# Nanobody interface with a Mycobacteriales DUF2750 domain-containing protein

Target sequence (possibly one domain of the protein): MDETSAGAAAAAILDELVGPFYDADGVTGYLGLDGDDLARMVAAEQVIWVPLAGGTPVFPAWQFPDGRWVDERLLTVWQALRRAAEPWTAACWMCAPSADLDDQTAITYLTRGPRDPRRLDTVLARASEDGARWLQ

Starting nanobody (VHH) sequence: QVQLVESGGGLVQAGGSLRLSCAASGYTPNIIMLGWYRQAPGKERELVAGIVMLNRRTYYADSVKGRFTISRDNAKNTVYLQMNSLKPEDTAVYYCAAIDADKLFPLYWGQGTQVTVSS

## The site

The site was largely helical and hydrophobic. In the starting model, the nanobody's three CDR loops and part of its framework covered a helix bearing target A6, A9, A10, I13 and L14, along with a neighbouring patch of target W88, T89, C92, W93 and W134. Binder R57 formed a salt bridge with target E16.

The structures and binding effects described here, however plausible, were predicted and not measured. Residues are numbered sequentially along each chain, without an antibody numbering scheme.

## CDR1 and CDR3 along the N-terminal helix

Variant I32V, in CDR1, had lower predicted affinity than the starting design. Binder I32 had rested against target L14, W88 and C92, and with valine the complex could not be modelled reliably. The side chain, one carbon smaller, may have underfilled this hydrophobic patch. The starting design remained the running best.

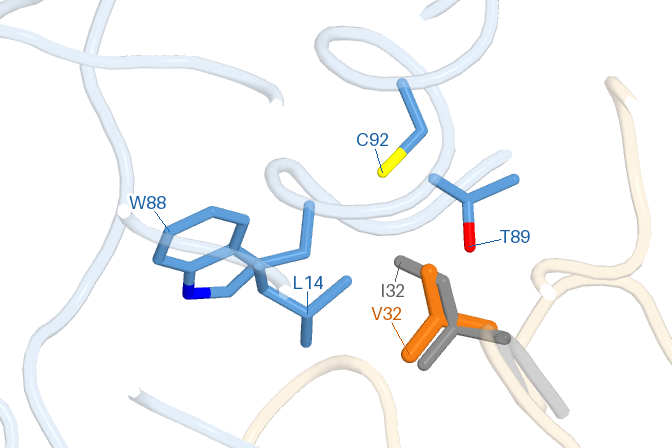
I32V beside target L14, W88, T89 and C92, with the old side chain in gray, the new one in orange and target residues in blue. Each close-up shows one of several predicted models, with close polar atoms joined by dashes; the text goes by what most predictions agree on, which may be fewer bonds.

The I99L change in CDR3 was predicted to help binding. Isoleucine had touched target A10, whereas leucine reached target L14. Binder D102 also gained contact with target E86, and binder L107 replaced P106 against target A6. Leucine branches farther from the backbone, which may have let the loop settle more comfortably on the helix. I99L was carried forward.

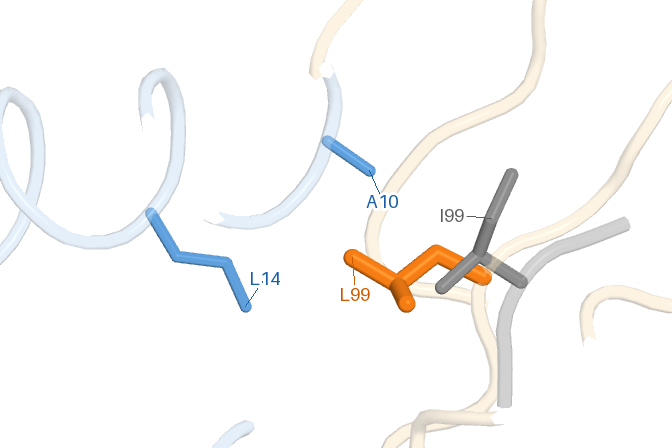
I99L with target A10 and L14.

L107A, also in CDR3, was predicted to be strongly affinity-reducing. The leucine had lain against target A6, and the alanine variant had no dependable binding mode. A target alanine offers only a methyl group, so the binder probably had to supply the bulk to close this gap. L107 was kept.

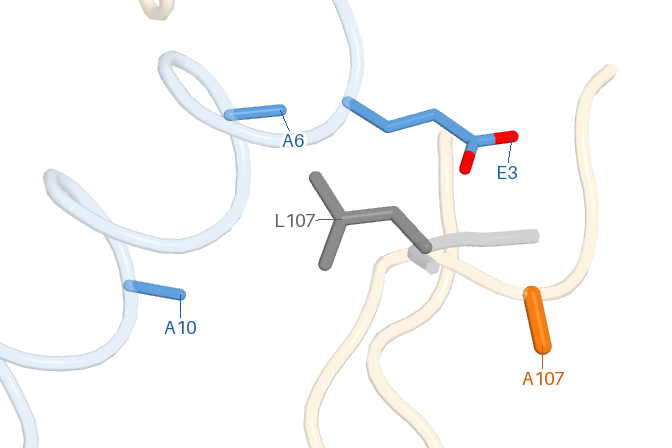
L107A with target E3, A6 and A10.

## CDR2 near target W93 and E16

Taken together, the CDR2 substitutions L54W and R57K seemed to hurt binding in the model. Binder L54 had contacted target C92 and W93, while tryptophan lay against target T89 and W134 instead. Lysine kept the positive charge of R57 but lost its salt bridge to target E16 and found no stable partner.

Elsewhere, binder N55 gained target P97 and binder L99 gained target A10, while binder W109 lost target M1. This trial could not separate the two substitutions, and the pair was dropped.

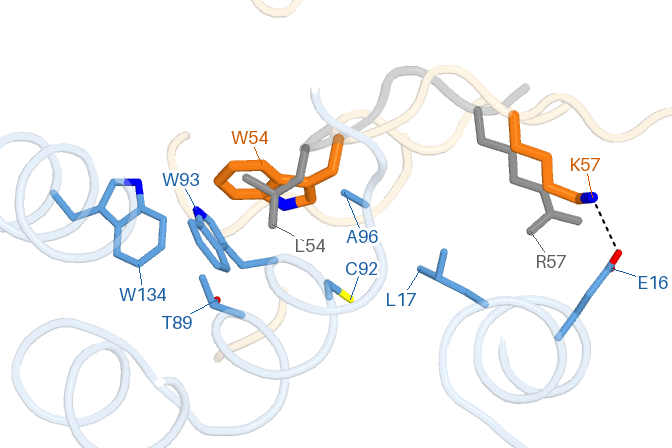
L54W and R57K with target E16, T89, C92, W93 and W134.

Variant L54W, tried alone, had lower predicted affinity than the running best. The tryptophan held on to target C92 and added T89 and W134, but again lost W93. Binder A101 also gained target W88. The added contacts evidently did not compensate, suggesting that compact leucine fitted beside target W93 better than a broad indole ring. L54 stayed, and the separate effect of R57K remained unknown.

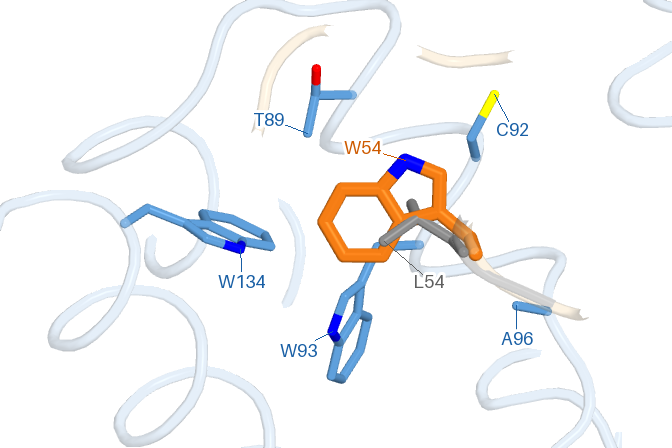
L54W with target T89, C92, W93 and W134.

## The hydrophobic face from target G7 to L17

The F105L change in CDR3 was predicted to hurt binding severely. The phenyl ring had spanned target G7, A10 and A53, while leucine kept only G7. Glycine and alanine leave a shallow surface on a helix, and in this design leucine apparently covered too little of it. The running best was unchanged.

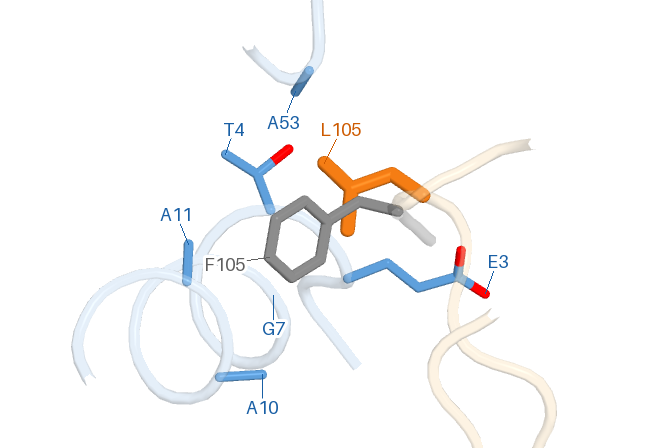
F105L with target G7, A10, A11 and A53.

For L99F in CDR3, the prediction was a large loss of affinity. Binder L99 had met target L14, and the phenylalanine variant could not be placed on the target with confidence. A rigid ring may have been too large for the space between loop and helix. Leucine was retained.

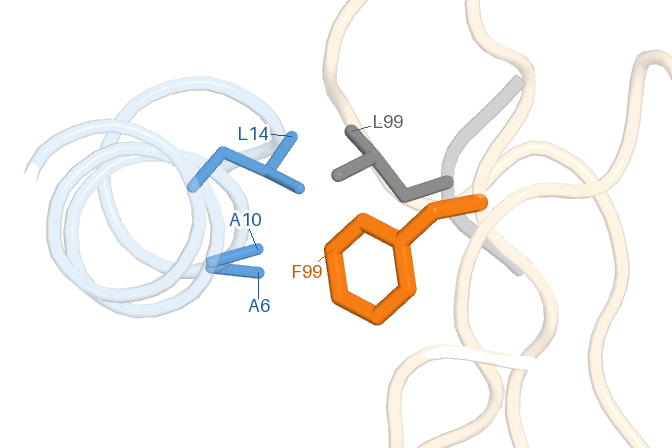
L99F with target A6, A10 and L14.

V52Y in CDR2 seemed, by prediction, to hurt binding badly. Valine had made a nonpolar contact with target L17, and no convincing complex emerged with tyrosine. Its ring and hydroxyl were plausibly hard to accommodate at a close aliphatic contact. V52 stayed.

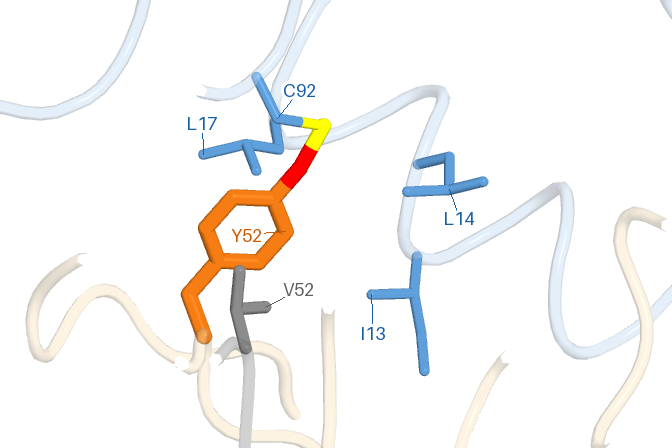
V52Y with target I13, L14, L17 and C92.

Variant I32F, in CDR1, had far lower predicted affinity than the running best. In that design, isoleucine sat against target W88, T89 and C92, whereas phenylalanine left the binding mode uncertain. Together with I32V, this suggested a narrow size range for the position. The substitution was dropped.

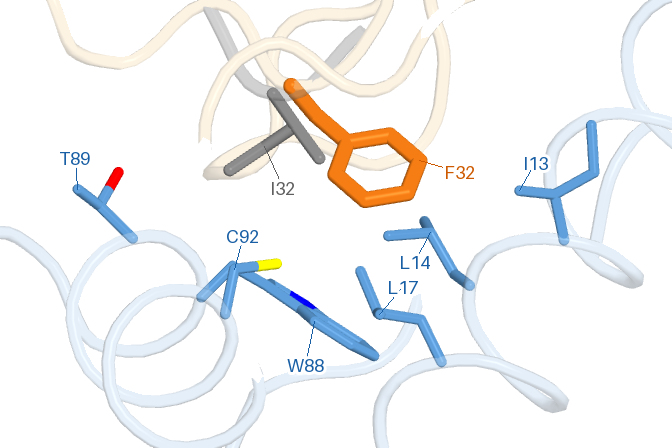
I32F with target L14, W88, T89 and C92.

The combination of M33T in CDR1 and V52F in CDR2 was predicted to hurt binding greatly. Binder M33 had covered target A10 and I13, and binder V52 had met target L17. The double variant gave no reliable structure of the complex. A short, polar threonine might have left the helix uncovered, and phenylalanine might have crowded it, but neither effect was isolated. Both were discarded.

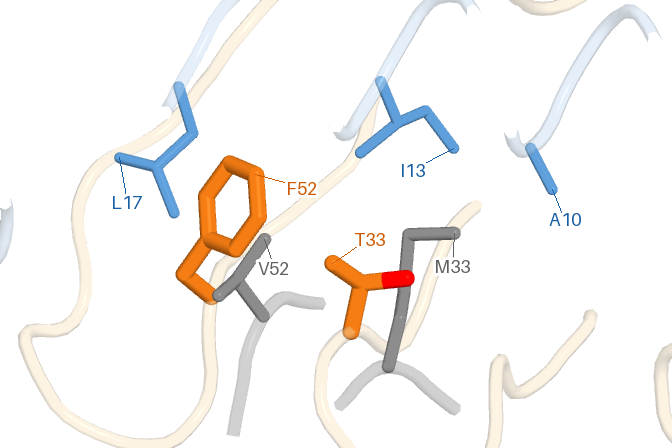
M33T and V52F with target A10, I13 and L17.

## CDR1 and CDR2 from target E86 to A96

N30T in CDR1 was predicted to be roughly affinity-neutral. Asparagine had only grazed target E86 and T89, and threonine just brushed T89. Exchanging small polar residues at so marginal a contact probably mattered little. The running best kept N30.

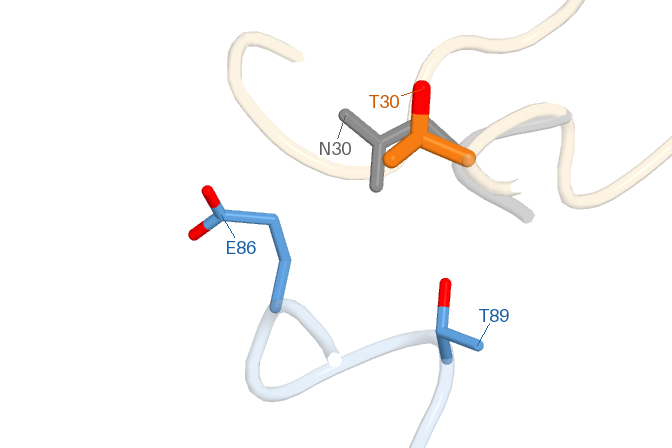
N30T with target E86 and T89.

In the model, I32L in CDR1 seemed to help binding. Leucine kept the contacts with target W88 and T89 and gave up C92, while neighbouring binder M33 gained target L14. Unlike valine or phenylalanine, leucine preserved the volume of isoleucine, and its different branching may have seated CDR1 better. I32L joined I99L in the running best.

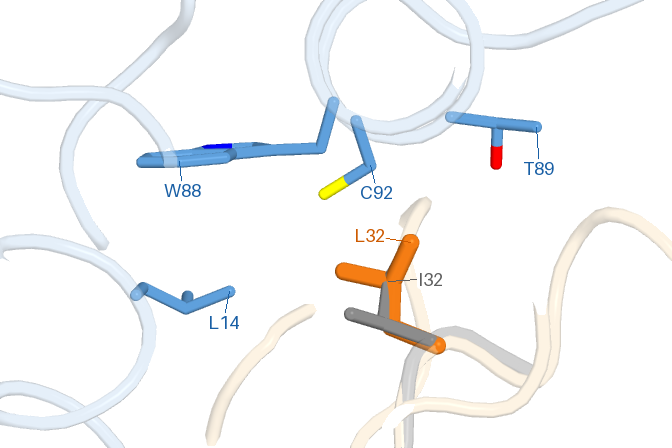
I32L with target L14, W88, T89 and C92.

Variant N55S, in CDR2, had higher predicted affinity than the running best. Both asparagine and serine touched A96 in a target loop, so the contacts did not explain the gain. N55S was carried forward.

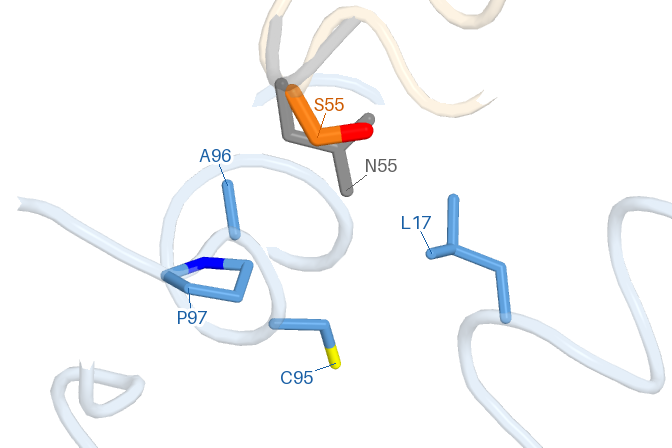
N55S with target C95, A96 and P97.

## CDR1 and CDR3 around target A10

The combination of M33L in CDR1 and F105L in CDR3 was predicted to help binding. Binder L33 kept methionine's contacts with target A10 and I13. Binder F105 had by then covered target G7, A10 and A11, whereas L105 met G7 and A53. Binder L32, L99 and A101 gained target L14, A10 and E86, respectively, and framework W109 lost target M1 and E3.

F105L alone had been strongly unfavorable, so its effect appeared to depend on its surroundings. M33L may have allowed repacking around target A10, but it was never tried alone, and I32L and N55S had also entered in the meantime. Both substitutions were kept.

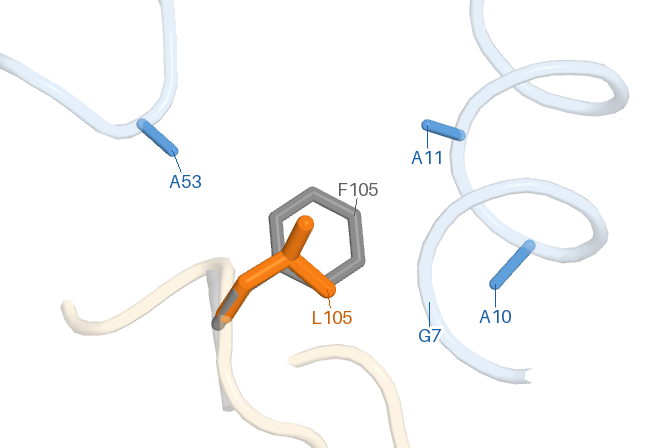
F105L with target G7, A10, A11 and A53.

The CDR3 reversion L99I was predicted to be strongly affinity-reducing. Isoleucine touched target A10 and L14 just as leucine had, but binder L104, L105 and L107 lost target P51, G7 and A10, respectively. Branching next to the backbone may have shifted the rest of the loop, consistent with the earlier I99L result. L99 was retained.

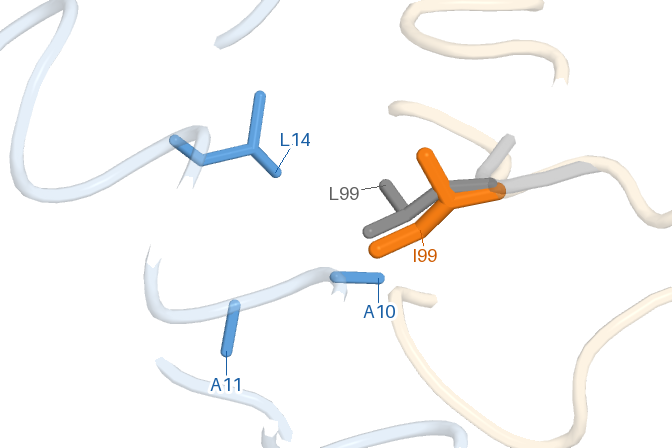
L99I with target A10, A11 and L14.

## The whole interface

The best design overall carried I32L, M33L, N55S, I99L and F105L. It was predicted to bind far better than the starting nanobody, and its interface was modelled with confidence.

Final sequence: QVQLVESGGGLVQAGGSLRLSCAASGYTPNILLLGWYRQAPGKERELVAGIVMLSRRTYYADSVKGRFTISRDNAKNTVYLQMNSLKPEDTAVYYCAALDADKLLPLYWGQGTQVTVSS

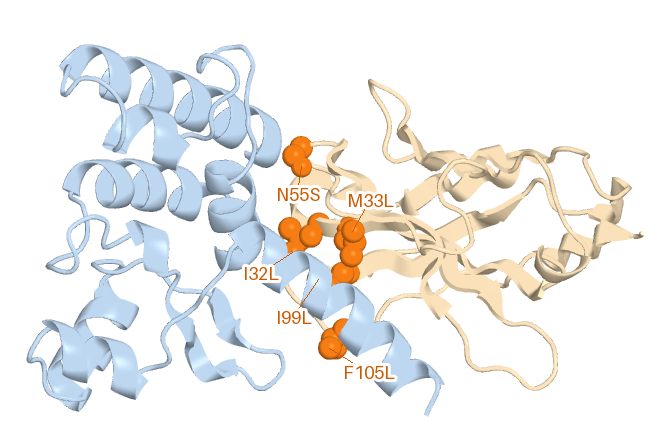
The final complex, with the target in pale blue, the binder in pale orange and the side chains that differ from the start as orange spheres.

The predictions favored medium-sized aliphatic side chains at the centre of the interface. Leucine did best at binder position 32, against target L14, W88 and T89, and at position 99, against target A10 and L14. Isoleucine did less well at both, so shape appeared to matter as well as size. Binder L33 and L105 were favored as a pair in a design already carrying L32, S55 and L99.

Around that centre, the predictions favored keeping binder V52 against target L17, binder L54 against target C92 and W93, and binder L107 over target A6, G7 and A10, with a small serine at position 55. The final model also retained the salt bridge from binder R57 to target E16 and showed hydrogen bonds from binder Y27, P29, Y37, L107 and W109, though none of these polar contacts was tested in isolation.

The predictions argued against aromatic rings at binder positions 32, 52, 54 and 99, against shorter side chains at 32 and 107, and against making F105L without the accompanying substitutions.